The starting design, a nanobody of 113 residues, had no reliably modelled resting place on its target, a bacterial dinitrogenase iron-molybdenum cofactor biosynthesis domain-containing protein. All structures and binding effects described here were inferred by computation, and none was observed experimentally.

Target sequence: MNPLIAVTSQNRKTVTSHAGLCRKFWLYPIENGMPGERRLVELAKDESFRATPGGLPAALTGITAFISQGMGQGMLMRLQRMGVQGWITAEADPDAAVQAFLRGEASAQPEEHGPEQDHDHEDEDED

Starting nanobody sequence: QVQLQESGGGLVQAGGSLRLSCAASGNISSFFLMGWYRQAPGKEREFVAAIYWNGSTDYADSVKGRFTISRDNAKNTVYLQMNSLKPEDTAVYYCASGEEGYWGQGTQVTVSS

Modelled complex:
């Protein structure tokens, strides 16, 4: 089975700054060690990381790596438990992020916290 | 920075076997993939085989069934076992951490008829 890499891209053009808020992803199949033609996937309303505690949304079934410009340690641990390599890129372009990942560049540091940690809270007005 | 060094190339008769080794200065278990590529004189570099961090493998059609990629994380080394060699396999073989990753200097494999 060929590896499949997901890149967060809410605006479809650049890598998203925080994975937990993203609902659109470029999927890159890897064949012969090289990225193939990417395709865009979007989560359904009831699909999200917060609605899938301990797992992945159905649209991301079969991914082997997950790339964003930012994600927290909780997301990284979730991905690792599922056998998915999480990687935090400095690249803004999704194609460039995949290439940097494949060549073995070091991941950036996980976020300590953000507006959304590991679930969606609609009433977090005191934060 | 990761340094990669290939070894095990040489001259072999058609039908013979060689085992290439790729020693890495970094921890290869942290790379998403390690691969073998080759370049014959006057030809473009081509993919030969890859091994992914979850242990799955991928091969070019031209070597499938004859070549086997493997790794030993404890020795920080990737291998390419090449069986049933043909003159068409003559090339410089490179170990790399992906097409745009770190590359070794290459090892020459020559298959005589």
């Amino acid at each position: 089975m060929n590896p499949l890499i997901a890149v967060t891209s809410q605006n479809r053009k650049t890598v998203t700054s925080h994975a937990g808020l993203c609902r659109k992803f470029w999927l890159y199949p890897i064949e012969n060690g090289m990225p193939g033609e990417r395709r865009l996937v979007e989560l359904a309303k009831d699909e999200s990381f917060r609605a899938t505690p301990g797992g992945l949304p159905a649209a991301l079934t079969g991914i082997t790596a997950f790339i964003s410009q930012g994600m927290g340690q909780g997301m990284l641990m979730r991905l690792q438990r599922m056998g998915v390599q999480g990687w935090i890129t400095a690249e803004a372009d999704p194609d460039a992020a995949v290439q940097a990942f494949l060549r073995g560049e070091a991941s950036a540091q996980p976020e300590e916290h953000g507006p959304e940690q590991d679930h969606d809270h609609e009433d977090e007005d005191e934060d | 920075q990761v340094q990669l060094q290939e070894s095990g190339g040489g001259l072999v008769q058609a039908g013979g076997s060689l085992r290439l080794s790729c020693a890495a200065s970094g921890n290869i278990s942290s790379f998403f993939l390690m691969g073998w590529y080759r370049q014959a004189p006057g030809k473009e570099r081509e993919f030969v085989a890859a091994i992914y961090w979850n242990g799955s493998t991928d091969y070019a059609d031209s070597v499938k069934g004859r070549f086997t990629i493997s790794r030993d994380n404890a020795k920080n080394t990737v291998y390419l076992q090449m069986n049933s060699l043909k003159p068409e396999d003559t090339a410089v073989y490179y170990c790399a951490s992906g097409e745009e990753g770190y590359w070794g200097q290459g090892t020459q494999v020559t298959v005589s008829s």

Residues were numbered sequentially along each chain, without an antibody numbering scheme. Each variant was built on, and compared with, the best design up to that point, called the reference.

The first variant, W53M with D58L, was a predicted loss for binding. These CDR2 substitutions replaced an aromatic ring and a negative charge with flexible, nonpolar side chains. Neither design settled into a dependable pose, so no contacts could explain the difference.

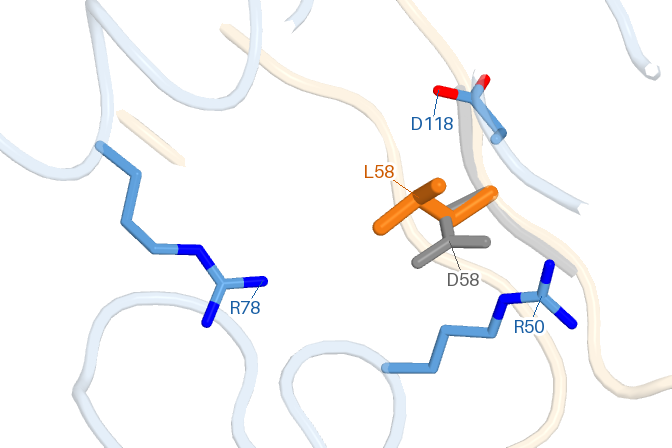
D58L near the target's R50, R78 and D118, with the old binder laid onto the new pose, the old side chain gray, the new one orange and target residues blue. Here and below, any dashes link polar atoms that lie close in one sampled model; a bond that most other predictions lack is treated as absent in the text.

The predicted affinity conferred by E100R exceeded that of the reference. With this charge reversal in CDR3, the nanobody took up a defined pose, although R100 only grazed the target's Q99 and R103. Such light contact did not explain the gain, which may have come from altered charge balance or loop shape. This variant became the reference.

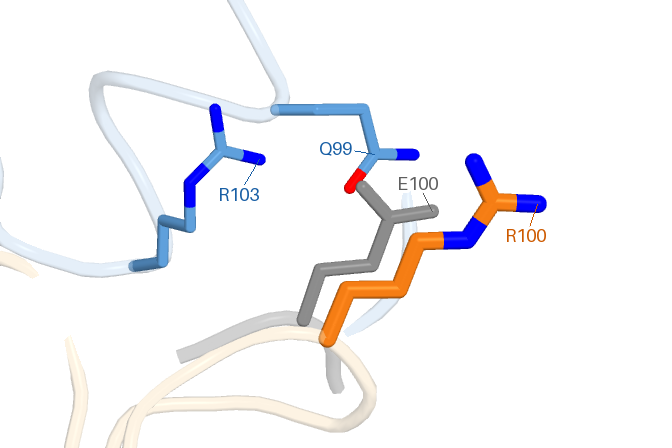
E100R with the target's Q99 and R103.

S97G was expected to leave the binder far less able to bind. S97, in CDR3, had only brushed the target's L102 and R103, yet with glycine the pose became uncertain. Glycine allows more backbone freedom and may have loosened the loop.

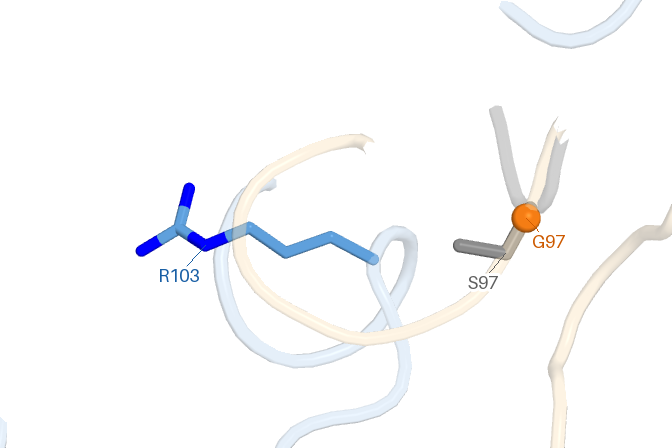
S97G, laid onto the earlier pose, with the target's R103.

In the models, G98A appeared to compromise binding severely. G98 had made no lasting contact with the target, but adding one methyl group left no dependable pose. Possibly CDR3 needed a backbone conformation or a tight space that suited only glycine.

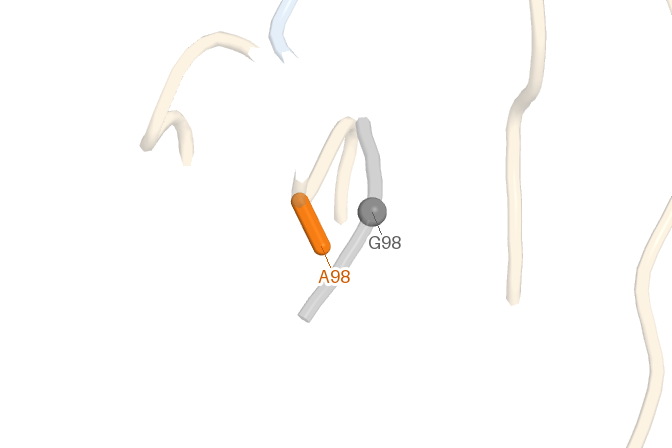
G98A, laid onto the earlier pose, with no target residue close enough to be drawn.

The binder was next changed by D58I, and the predicted result was a large impairment. D58 had hydrogen bonded to the backbone of the target's N32, and the variant had no settled placement. Isoleucine has no side-chain oxygen to accept such a bond, which suggested that this target loop needed a polar partner.

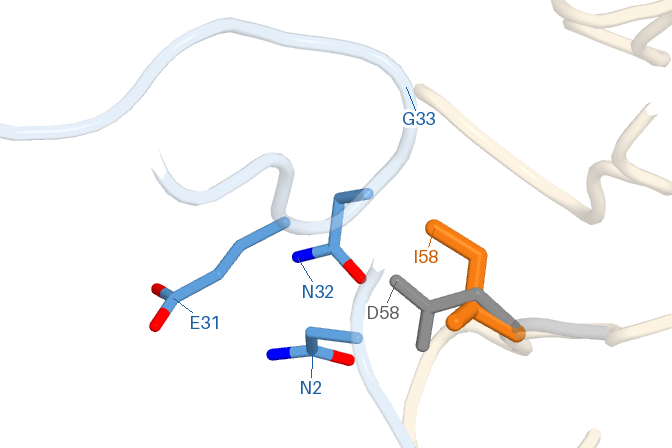
D58I, laid onto the earlier pose, with the target's N2, E31, N32 and G33.

With Y52R and E99S included, the binder was predicted to fall far short of the reference. Y52, in CDR2, had packed against the target's P3, I30 and G33 and hydrogen bonded to the G33 backbone, while E99, in CDR3, had rested on the target's M34. The pose became unreliable, perhaps for want of the flat ring or the longer glutamate chain, but the two effects could not be separated.

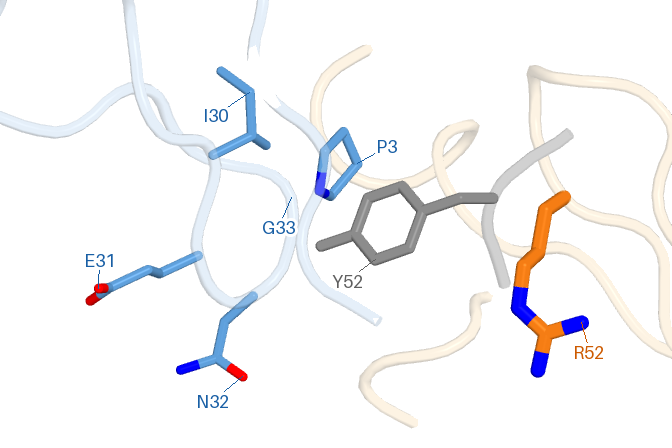
Y52R with the target's P3, I30, E31, N32 and G33.

W53Q amounted to a large loss for predicted binding. The tryptophan had lain across the target's G83, V84 and Q85 and formed a hydrogen bond with Q85. Glutamine can also form hydrogen bonds, yet no clear pose remained, so the broad aromatic face was probably the more valuable feature.

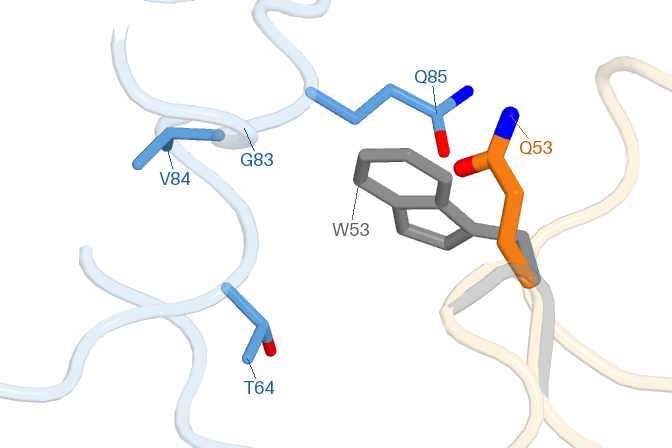
W53Q, laid onto the earlier pose, with the target's T64, G83, V84 and Q85.

The computed affinity conferred by L33W with E99Y trailed that of the reference by a wide margin. L33, in CDR1, had sat against the target's G33, and E99 against its M34. Two bulky rings may have crowded these adjacent target residues, although the variant gave no firm pose in which to check.

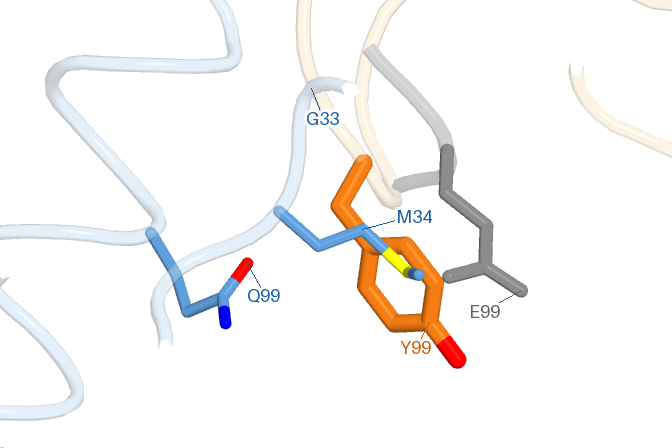
E99Y with the target's G33, M34 and Q99.

The Y52W variant was predicted to be much less able to bind. Tyrosine had combined packing on the target's P3, I30 and G33 with a backbone hydrogen bond, and with tryptophan the placement was lost. An aromatic ring alone seemed insufficient, as the larger indole lacks the hydroxyl and presents its polar group at a different angle.

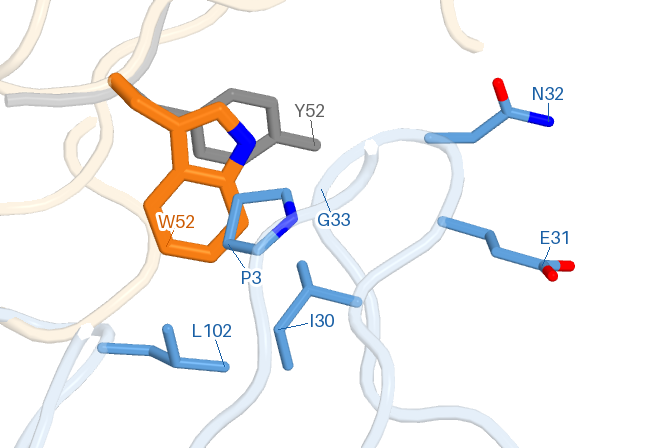
Y52W, laid onto the earlier pose, with the target's P3, I30, E31, N32, G33 and L102.

On its own, L33W appeared to weaken modelled binding sharply. The leucine's contact with the target's G33 gave way to an undefined pose. Packing against glycine means approaching the backbone closely, which probably left little room for tryptophan. This substitution could have sufficed to undermine the earlier pairing with E99Y.

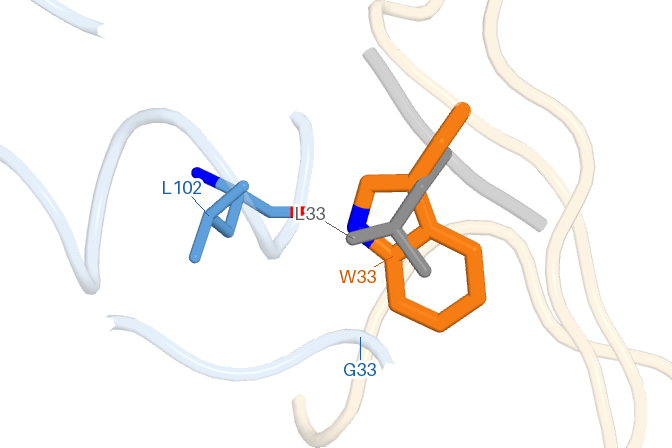
L33W with the target's G33 and L102.

The binder was then changed by Y59R and S97Q, and a large enhancement of predicted binding followed. Position 59, in CDR2, skimmed the target's N32 both before and after. Q97 packed against the target's R103, which the shorter serine had hardly reached. That extra reach was a plausible cause, though this variant could not apportion credit. Both substitutions entered the reference.

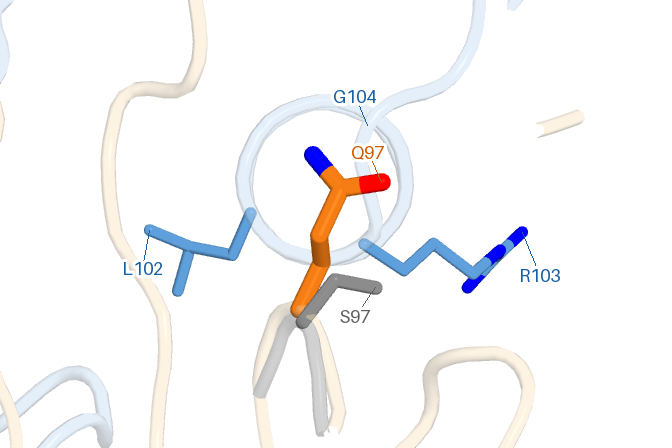
S97Q with the target's L102, R103 and G104.

Carrying W53F and G101S, the binder was expected to outbind the reference. F53 kept the packing on the target's G83, V84 and Q85, consistent with a need for an aromatic face. In CDR3, S101 hydrogen bonded to the backbone of the target's R103, which glycine had only grazed. The binder's E99 also gained packing and a backbone-to-backbone hydrogen bond with the target's L102.

In exchange, three packing contacts lapsed: the binder's F32 with the target's P3, L33 with G33, and Q97 with R103. The new hydrogen bonds may have outweighed these losses, but neither substitution was tested alone. Both were carried forward.

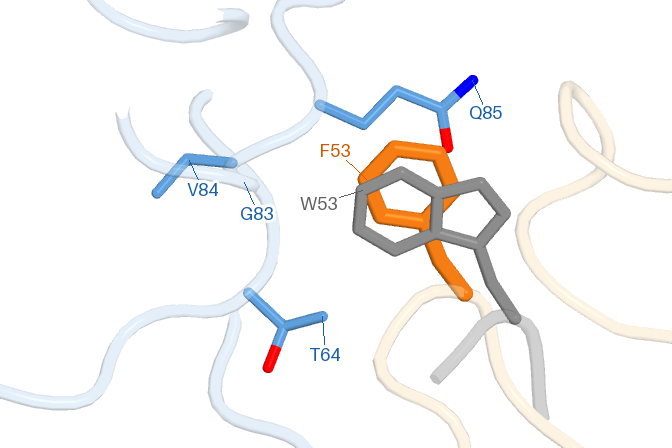
W53F with the target's T64, G83, V84 and Q85.

N54D with S56D was, by prediction, a heavy loss for binding. In CDR2, N54 had packed on the target's T64, and S56 had hydrogen bonded to the backbone of its M1. No stable placement survived. Two new carboxylates close to the binder's D58 may have repelled one another or been costly to strip of water.

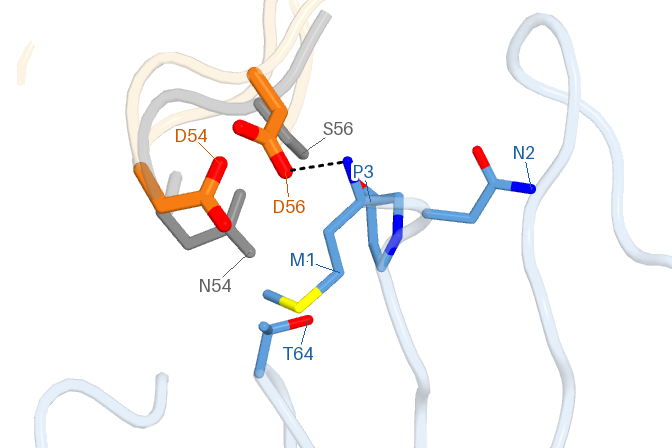
S56D and N54D with the target's M1, N2, P3 and T64.

The modelled affinity conferred by the reversion Q97S fell far below that of the reference. Q97 by then only brushed the target's R103 and G104, but serine made no persistent contact, and the binder's E99 lost its packing on the target's M34. This isolated the value of glutamine at 97 and suggested that it acted partly by positioning the rest of CDR3.

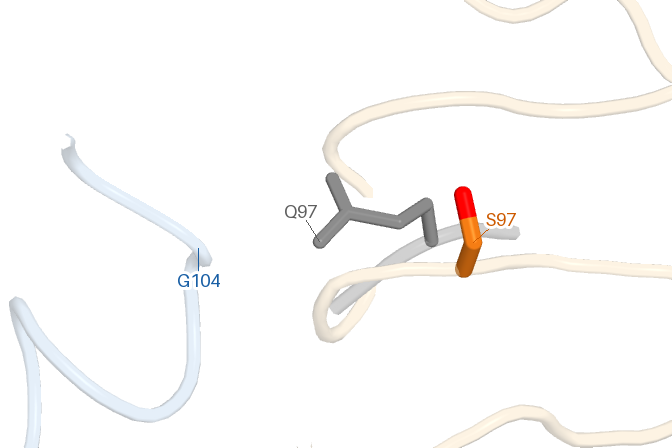
Q97S with the target's G104.

Y102N was predicted to leave the binder better able to bind. The tyrosine, at the end of CDR3, had made only glancing contact with the target's R103 and G104, whereas asparagine hydrogen bonded to the R103 backbone. A compact amide apparently suited this exposed backbone better than a large ring did. The variant became the reference.

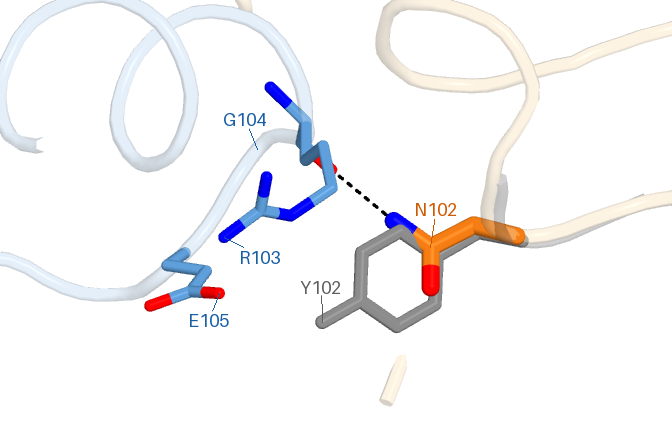
Y102N with the target's R103, G104 and E105.

According to the models, F32M compromised binding. F32, in CDR1, had nestled among the target's I5, T64, A65, F101 and L102, a largely nonpolar patch. Methionine kept only F101 from that set and added Q85.

The surrounding contacts shifted too. The binder's L33 gained packing on the target's G33, and F53 on P3 and T64, but S30 lost its backbone hydrogen bond to Q85, N54 its contact with T64, and E99 its contact with G33. A rigid ring probably filled the patch better than a flexible chain.

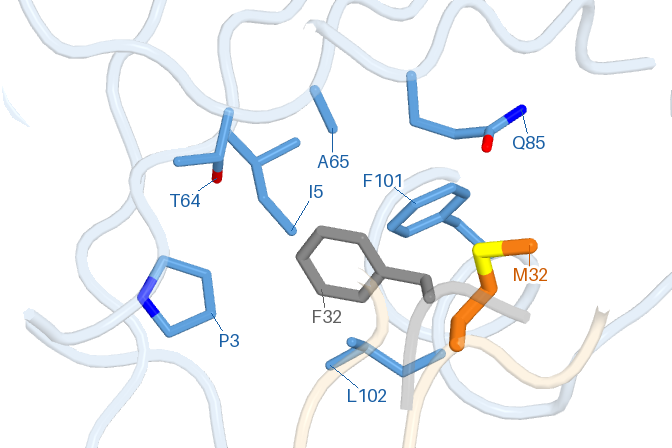
F32M with the target's P3, I5, T64, A65, Q85, F101 and L102.

When the binder was changed by S56R, the predicted consequence was impairment. Arginine packed against the target's M1 but gave up serine's hydrogen bond to its backbone. The binder's Y52 also lost packing on the target's G33, and D58 on E31, as though the long side chain had nudged CDR2 out of place.

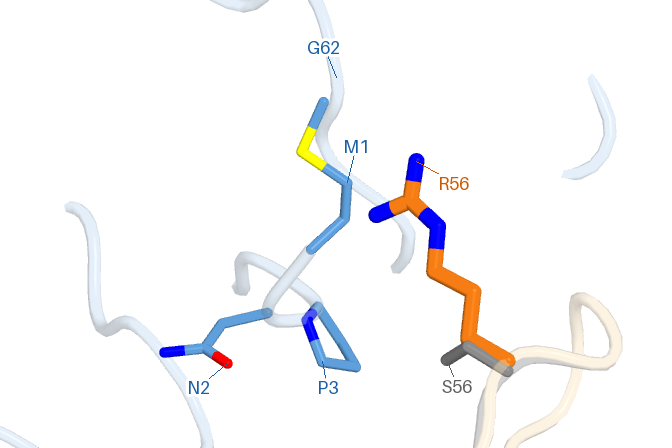
S56R with the target's M1, N2, P3 and G62.

With S101M included, the binder was expected to underperform the reference greatly. Serine had both packed on the target's R103 and hydrogen bonded to its backbone, while methionine held no steady contact. The binder's N102 lost its own bond to R103, and E99 its packing on the target's G33 and L102. The small hydroxyl side chain thus seemed to support its neighbours as well.

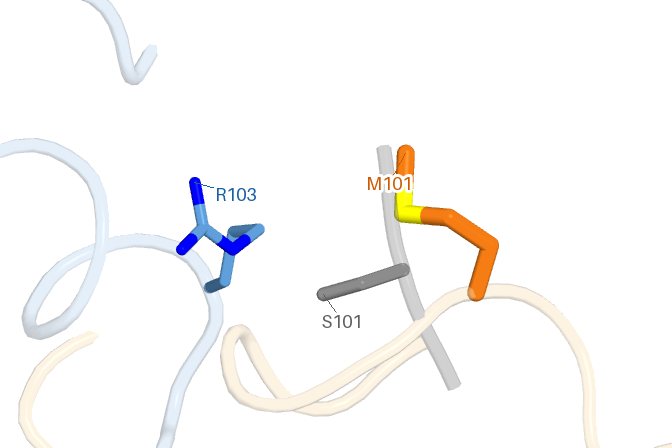
S101M with the target's R103.

F53Q with D58H was a large predicted loss for binding. F53 had packed on the target's Q85, and D58 had packed on E31 and N32 while hydrogen bonding to the N32 backbone. The variant had no trustworthy pose. The result agreed with the earlier single substitutions W53Q and D58I, without showing which change mattered more here.

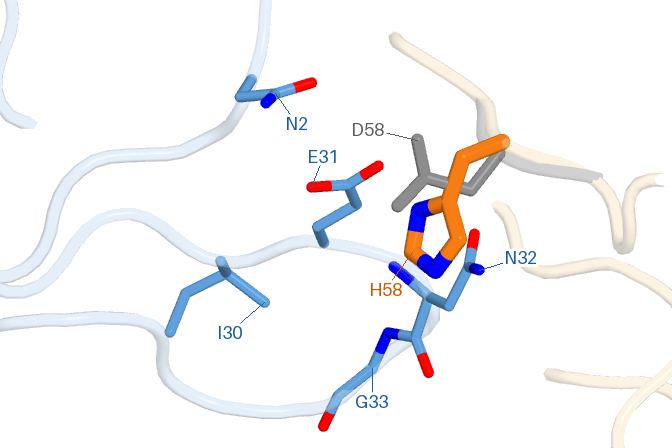
D58H, laid onto the earlier pose, with the target's N2, I30, E31, N32 and G33.

The best design overall carried W53F, Y59R, S97Q, E100R, G101S and Y102N. It was predicted to bind far better than the starting design, through a confidently modelled interface.

Final nanobody sequence: QVQLQESGGGLVQAGGSLRLSCAASGNISSFFLMGWYRQAPGKEREFVAAIYFNGSTDRADSVKGRFTISRDNAKNTVYLQMNSLKPEDTAVYYCAQGERSNWGQGTQVTVSS

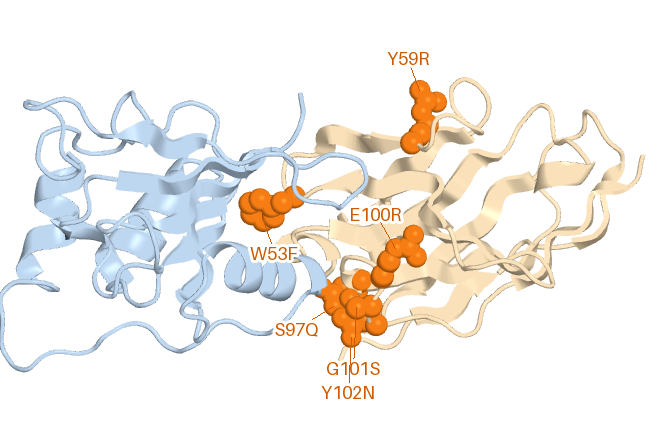
The final complex, with the target pale blue, the binder pale orange and the side chains that differ from the start as orange spheres.

Against this target, the predictions favored aromatic packing surrounded by hydrogen bonds to exposed backbone. The binder's F32 covered the nonpolar patch around the target's I5, A65, F101 and L102. Tyrosine at binder position 52 lay on the target's P3, I30 and G33, and an aromatic ring at 53 met its Q85. The framework residue F47 added packing on the target's N32.

Short polar side chains were favored opposite the backbone: the binder's S56 at the target's M1, D58 at N32, and S101 and N102 at R103. Within CDR3, the predictions preferred glutamine at 97, glycine at 98 and arginine over glutamate at 100, despite their sparse contacts, while the binder's E99 spanned the target's G33, M34 and L102. They disfavored tryptophan at binder positions 33 and 52, flexible replacements for the rings at 32 and 53, paired acids at 54 and 56, and long or nonpolar side chains in place of the small hydrogen-bonding ones.